Designing a nanobody against an ABM domain-containing protein

The starting design is a nanobody that lies along a helix of its target, an ABM domain-containing protein from Actinomycetota. All structures here are computer models, and the binding outcomes are predictions drawn from them, not measurements.

Target sequence: MFMDKVTTTRDAAEDVWRESRLLDDPPDSLLALLSWEEDGQVTTVSVWESAADRGQVAADRMLPLFERGVLGERHGSPHPVETVRIYLRP

Starting binder: QVQLVETGGGLVQAGGSLRLSCAASGNTDSIVAMGWYRQAPGKQRELVAAIYGLVRLEYADSVQGRFTISRDNAKNAVYLQMNSLTPEDTAVYFCNAKALYFGERQRKQDYWGQGTQVTVSS

Predicted starting complex, target first:
Amino acid sequence: MFMDKVTTTRDAAEDVWRESRLLDDPPDSLLALLSWEEDGQVTTVSVWESAADRGQVAADRMLPLFERGVLGERHGSPHPVETVRIYLRP
Amino acid sequence: QVQLVETGGGLVQAGGSLRLSCAASGNTDSIVAMGWYRQAPGKQRELVAAIYGLVRLEYADSVQGRFTISRDNAKNAVYLQMNSLTPEDTAVYFCNAKALYFGERQRKQDYWGQGTQVTVSS
């Protein structure tokens, strides 16, 4: 198992989830995803079958979004909002 | 913060073969793709071959069937086997790595080697 932890702006996290379709069409290698907001930033923890599996999904789903300009460079703009998102593989 | 070192270029007769190697060092955990680009004099840099993650391959049409890219994840290295070379393959070949960063500063970063000359004589 491999755990990945990322803290981003809310907008960046929502763009990633929507455009990568991680929650709408979760890859078999994604075991769990938890996300919460604190002090205007979103922290996401994702758990994968392996680091290589997470890397392959990033290469296949995330890299094209950057290359097409759907995702781009972002810096945080924090807002005090709390949100919790949970995915557990069935 | 990724450094790429290419080796294996040189002069070869048409019909010959060369093998290029590229080793990545530094913060390699963020690398999601590695590959080779080439630039001939007076032309734009063009993709030759790429490997996305460990398994998904892409080749330029002009090299399909002649060139093979492979990756050794344990060594953070990528290789390009070039067979049936022609003078039109003459170029500087650049190793490329694409990294994705998330968190406070989300971005895609391309890293490039200094290039290695491949010259194919008639």

Numbering runs sequentially along each chain, not by an antibody scheme. The binder's CDR2 loop hydrogen-bonds to target Gln56, and its Arg56 forms a salt bridge with target Asp60. From CDR3, Leu100 and Phe102 cover a hydrophobic patch spanning target Met62, Leu63 and Phe66. Each variant changes the binder and is compared with the reference, the best design so far.

1. How do G103S, E104S and K108F change binding? They are predicted to erode it severely. In CDR3, Phe108 keeps the lysine's neighbors, target Leu63, Phe66 and Glu67, but offers the glutamate no positive charge. The serines only graze the target, and binder Phe102 loses target Val6, Val16 and Met62, suggesting a poorly seated loop.

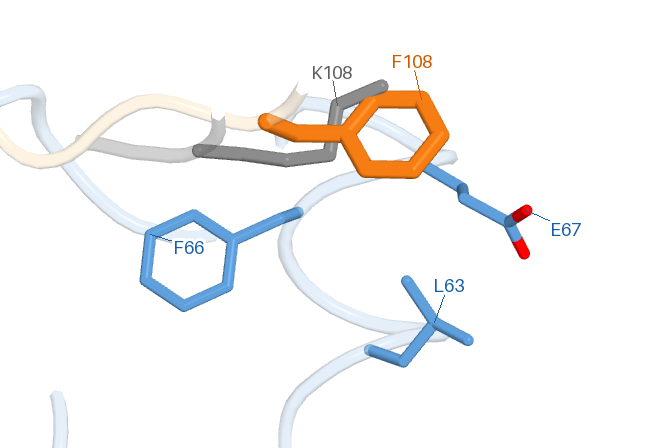
K108F beside target Leu63, Phe66 and Glu67, with the old side chain gray, the new one orange and target residues blue. Only one of the repeated predictions is pictured each time, with dashes for its possible hydrogen bonds; the text counts only contacts that most of the models share.

2. Should Y52V, L54M and R56S go into affinity maturation? No; predicted binding drops sharply, and the variant finds no reliable placement. Valine is much shorter than the tyrosine that reached target Leu63, and serine cannot form a salt bridge with target Asp60. Either could loosen CDR2.

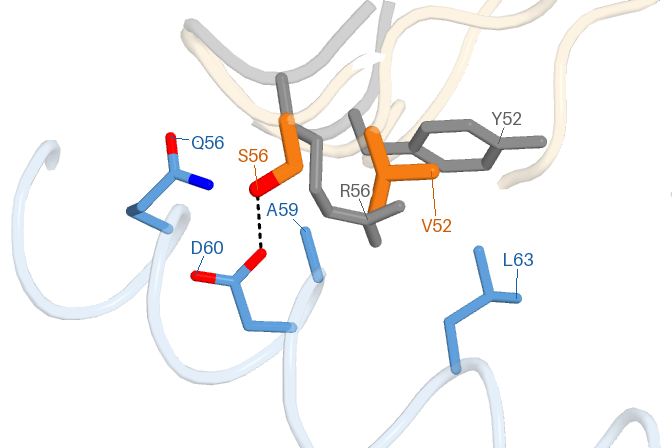
Y52V and R56S with target Gln56, Ala59, Asp60 and Leu63.

3. How do L54I, K98I and G103Q look for binding? Promising: predicted binding improves, and this becomes the reference. Ile54 keeps the backbone hydrogen bond to target Gln56. Ile98 stays against target Leu63 but gives up a salt bridge with Glu67. Where glycine merely brushed a target strand, Gln103 rests against Thr7 and hydrogen-bonds to its backbone. That anchor may help, though no change is tested alone.

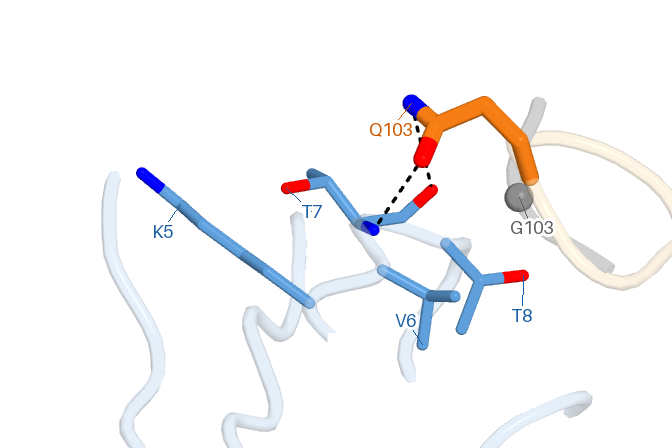
G103Q beside target Lys5, Val6, Thr7 and Thr8.

4. How does the variant with Q106W and K108F compare with the reference? It falls far short in predicted affinity. Both rings find hydrophobic partners, including target Met62 and Phe66, but the binder shifts. Its Leu100 loses target Leu63 and Phe66, and its Phe102 loses Met62. The newcomers seem to displace residues already serving the patch.

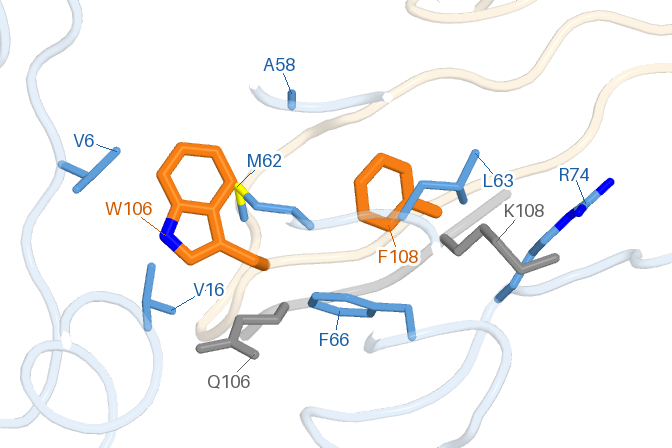
Q106W and K108F with target Val6, Val16, Met62, Leu63, Phe66 and Arg74.

5. Should we expect L100W and Q103L to leave binding intact, or change it? Change it, much for the worse, in a prediction that yields no dependable complex. Tryptophan may be too bulky where leucine fitted against target Met62, Leu63 and Phe66. Leucine at 103 also lacks the amide that bonded to target Thr7.

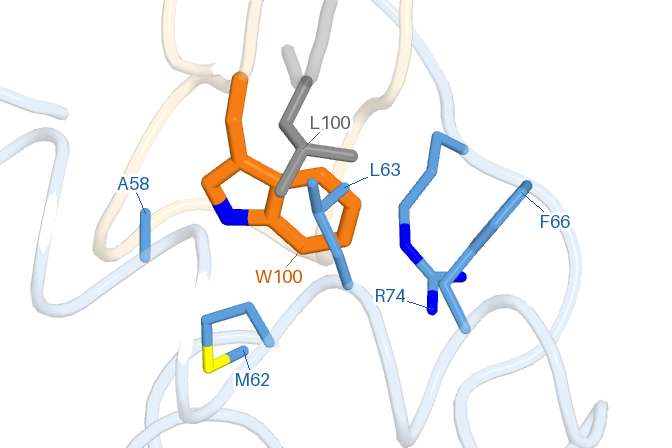
L100W among target Ala58, Met62, Leu63 and Phe66.

6. Would V32T and E104I strengthen the binder's grip? No, the modelled grip weakens greatly. In CDR1, Thr32 trades nonpolar contact with target Ala58 and Ala59 for a hydrogen bond to the Ala59 backbone. Ile104 keeps the backbone pairing with target Thr7 and extends it to Thr9. These contacts do not readily explain so large a loss.

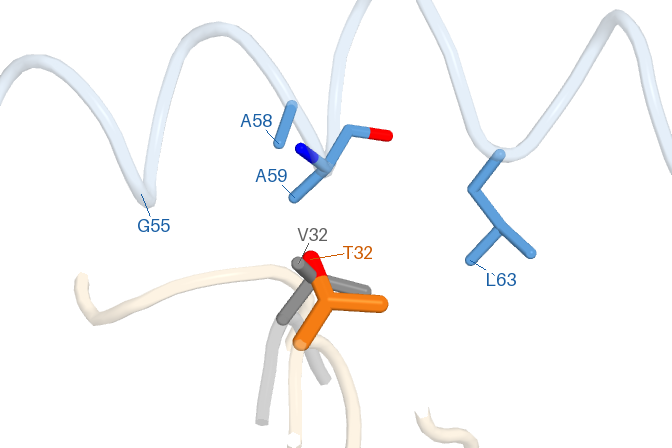
V32T near target Gly55, Ala58, Ala59 and Leu63.

7. What do F102I, Q103T and Q106Y do to binding? They are expected to erode it badly. Tyr106 reaches target Val16, Met62, Phe66 and Leu71, but Ile102 leaves Met62 and Phe66 for Val6. Thr103 loses the hydrogen bond to target Thr7, and binder Glu104 loses its backbone pairing there. These losses may outweigh anything the tyrosine adds.

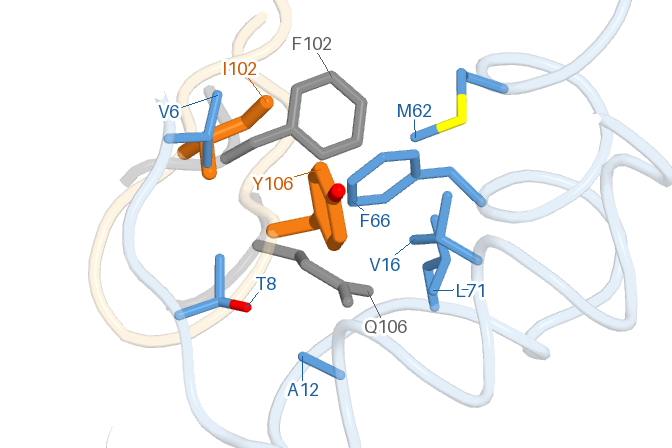
Q106Y and F102I with target Val6, Val16, Met62, Phe66 and Leu71.

8. Are Y52I and E104D worth taking into affinity maturation? No; they seem to undermine predicted binding heavily, leaving the binder's position uncertain. Isoleucine may not replace the tyrosine ring against target Leu63. Aspartate keeps the charge at 104 and could in principle still pair with target Thr7 through its backbone, so its role is unclear.

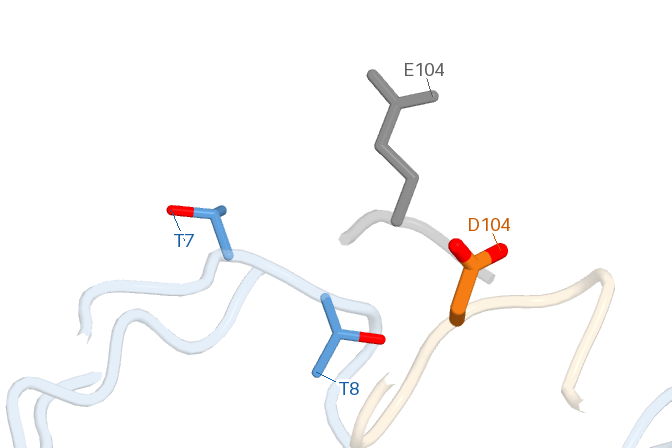
E104D near target Thr7 and Thr8, overlaid on the earlier design's pose.

9. What is the outlook for A33L, I98L and E104N? Poor: computed binding deteriorates steeply, with no trustworthy arrangement. Binder Ala33 skimmed target Leu63 and Ile98 leaned on it, so two leucines might crowd that spot. Asn104 meanwhile removes a charge beside target Thr7.

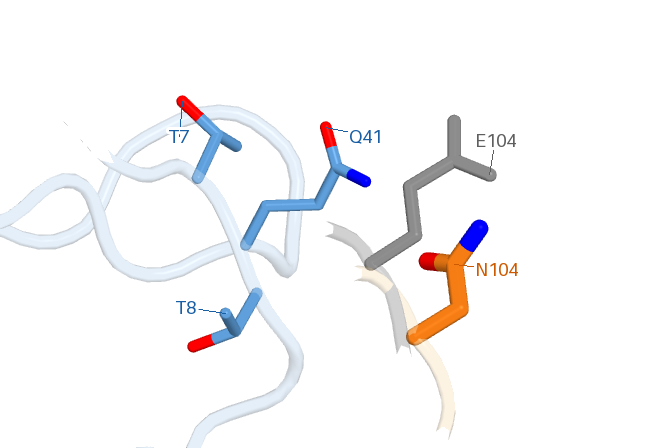
E104N near target Thr7, Thr8 and Gln41.

10. How do Y52D and R56Y measure up to the reference? They fall well below it in predicted affinity, and the model cannot settle on a complex. CDR2 gains a negative charge and loses a positive one, probably a poor match for target Asp60. The ring that met target Leu63 is also gone.

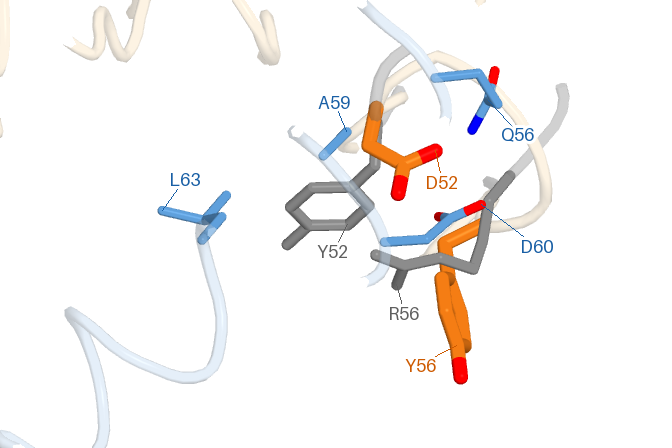
R56Y and Y52D with target Gln56, Ala59, Asp60 and Leu63, overlaid on the earlier pose.

11. Will binding stay the same with I54G, F102E and Q106D? No, it is predicted to worsen greatly, without a credible docking. Acids replace side chains that lay against target Phe66 and its nonpolar neighbors, where burying charge is likely costly. Glycine may also slacken the CDR2 backbone that bonded to target Gln56.

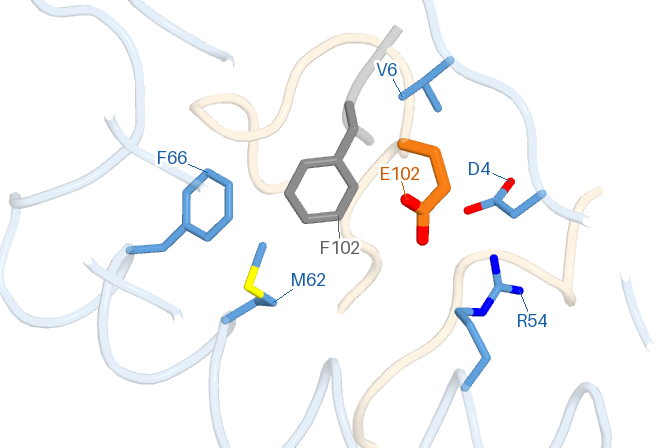
F102E with target Asp4, Val6, Arg54, Met62 and Phe66, overlaid on the earlier pose.

12. Would Y52H, G53E and Q103M tighten the hold? No, the computed hold is far weaker and the placement unresolved. Binder Gly53 sat close to target Gln56 and Ala59, perhaps leaving no room for glutamate. Histidine offers target Leu63 a smaller, more polar ring, and methionine cannot reproduce glutamine's bond to target Thr7.

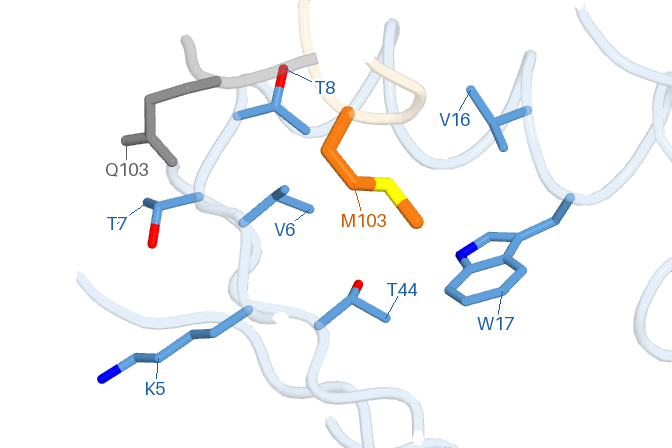
Q103M near target Lys5, Val6, Thr7 and Thr8, overlaid on the earlier pose.

13. How do R56G and L100A affect binding? They erode predicted binding drastically, and no convincing complex emerges. Glycine removes the partner of target Asp60, while alanine probably leaves a gap over target Met62, Leu63 and Phe66. With both larger and smaller replacements faring badly, position 100 may need leucine's size, though other changes accompany both.

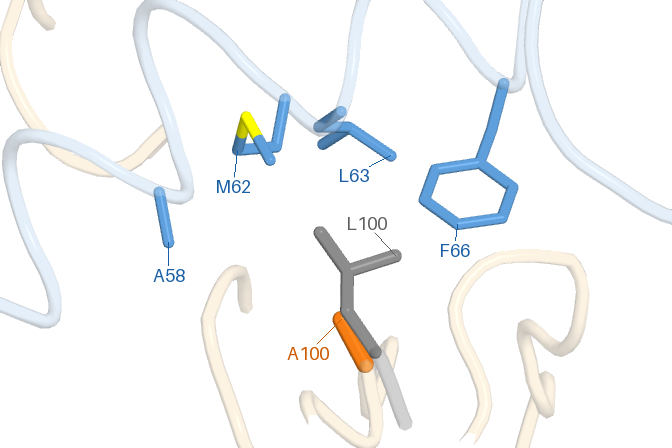
L100A with target Ala58, Met62, Leu63 and Phe66, overlaid on the earlier pose.

14. Do G53K and R56F belong in a maturation round? No; predicted binding suffers greatly, and the binder's orientation is left in doubt. Phenylalanine cannot replace arginine's bonds to target Ala59 and Asp60. Lysine supplies a positive charge nearby, but like glutamate it may not fit the glycine's space.

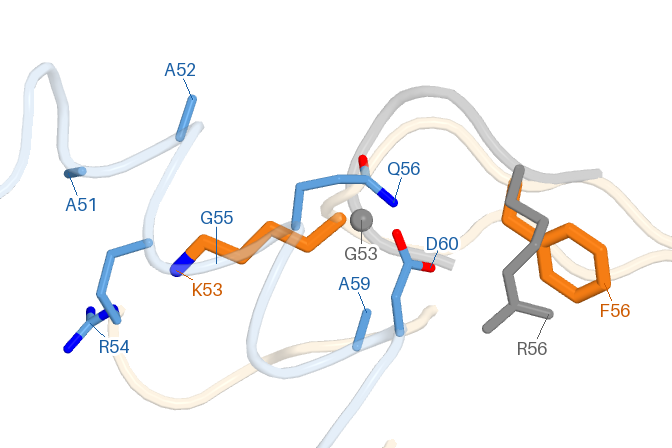
R56F and G53K with target Gly55, Gln56, Ala59 and Asp60, overlaid on the earlier pose.

15. What are the prospects for A33V and Q106Y? Good: predicted binding improves, giving a new reference. Val33 only lightly meets target Ala59 and Leu63. Tyr106 keeps the glutamine's contact with target Phe66 and Leu71 and adds Val6, Thr8, Val16 and Met62. The binder shifts, so its Gln103 leaves target Thr7, Asp29 meets target Ala51, and the Leu100 backbone bonds to target Arg54. Tyrosine plausibly fills the space between strand and helices. Unlike in variant 7, it has binder Phe102 alongside, though that is not the only difference.

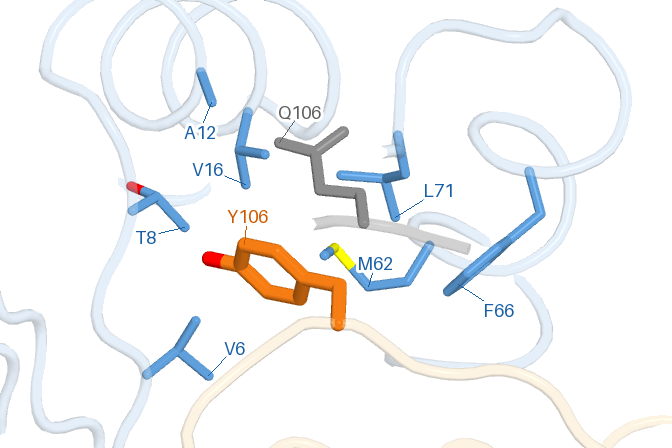
Q106Y among target Val6, Thr8, Val16, Met62, Phe66 and Leu71.

16. Where do S30P and Y52E stand against the reference? Far behind in predicted affinity. Glu52 keeps the backbone bond to target Gln56 but loses Leu63 and puts an acid near Asp60. Pro30 gives up the serine's faint touch on target Phe2 and Arg54. The binder's new contacts with target Ala51, Gly55 and Arg54 disappear, perhaps because proline reshapes CDR1.

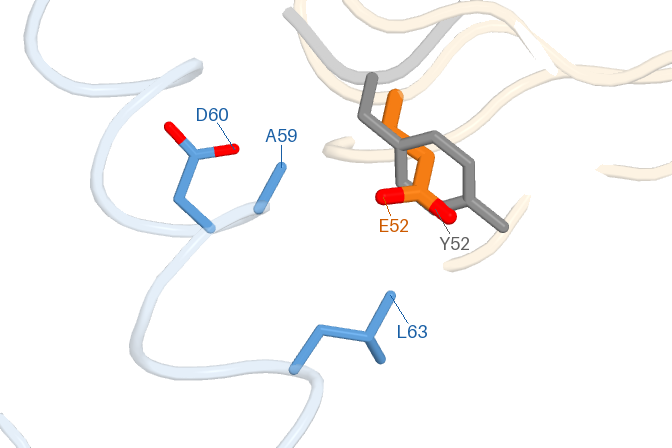
Y52E near target Ala59, Asp60 and Leu63.

17. Should we expect Y52M, Y106N and R107P to preserve binding or alter it? Alter it, with a large predicted loss and no well-defined complex. Small, polar asparagine is unlikely to fill the tyrosine's site around target Val16, Met62 and Phe66. Methionine removes the ring beside target Leu63, and proline may distort CDR3 where arginine grazed Phe66.

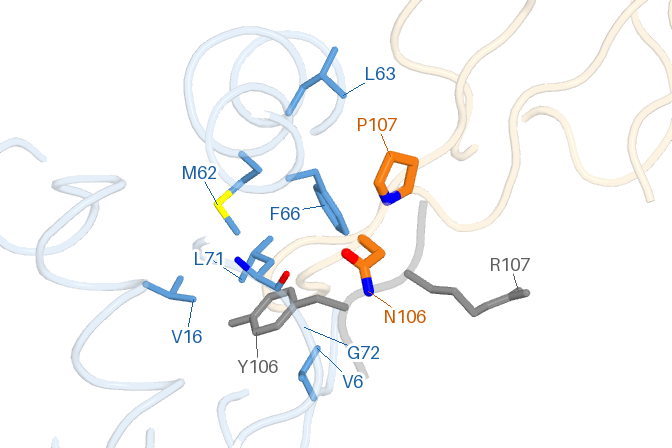
Y106N and R107P with target Val16, Met62, Phe66 and Leu71, overlaid on the earlier pose.

18. Would Y52P, F102L and D110E firm up the grip? No, the predicted grip is much weaker, with no secure placement. Proline may disturb the backbone bond to target Gln56, and leucine offers less surface than the ring spanning target Asp4, Arg54, Met62 and Phe66. Binder Asp110 had no lasting target contact, making it a less likely cause.

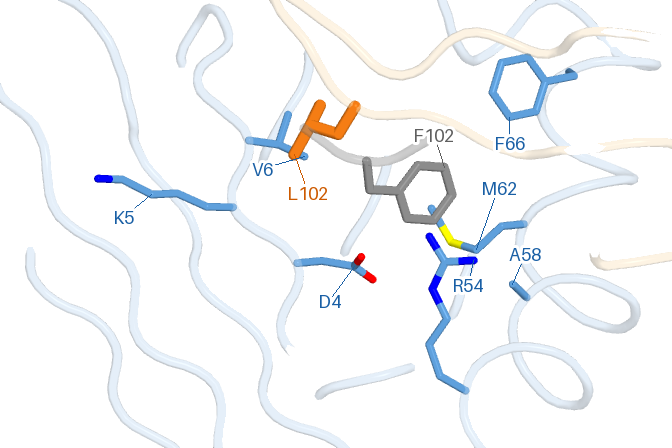
F102L with target Asp4, Lys5, Arg54, Met62 and Phe66, overlaid on the earlier pose.

The best design is variant 15, which carries A33V, L54I, K98I, G103Q and Q106Y. It is predicted to bind better than the start, with a confidently modelled interface.

Final binder: QVQLVETGGGLVQAGGSLRLSCAASGNTDSIVVMGWYRQAPGKQRELVAAIYGIVRLEYADSVQGRFTISRDNAKNAVYLQMNSLTPEDTAVYFCNAIALYFQERYRKQDYWGQGTQVTVSS

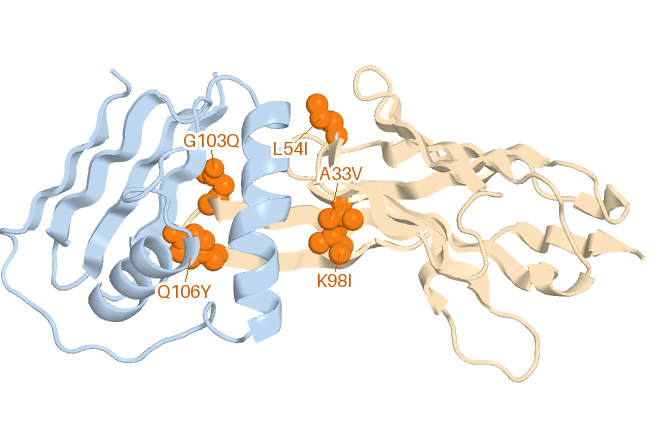
The final complex, with the target pale blue, the binder pale orange and side chains that differ from the start as orange spheres.

Because changes always come in groups, preferences at single positions are inferences. The predictions favor hydrophobic cover for target Met62, Leu63 and Phe66: leucine at binder position 100, phenylalanine at 102 and tyrosine at 106, flanked by Ile98 and Lys108. Along the target's first strand, they favor backbone pairing from binder Phe102 and Glu104, with Gln103 supplying a hydrogen bond, in the final model to target Met3. In CDR2, they favor tyrosine at 52 against target Leu63, glycine at 53, backbone bonds to target Gln56, and arginine at 56 opposite target Asp60.

The predictions argue against acids facing the hydrophobic patch or target Asp60, prolines in the contacting loops, and extra bulk from tryptophan at 100 or 106 or phenylalanine at 108. New contacts appear most useful when binder Leu100 and Phe102 stay seated on the patch.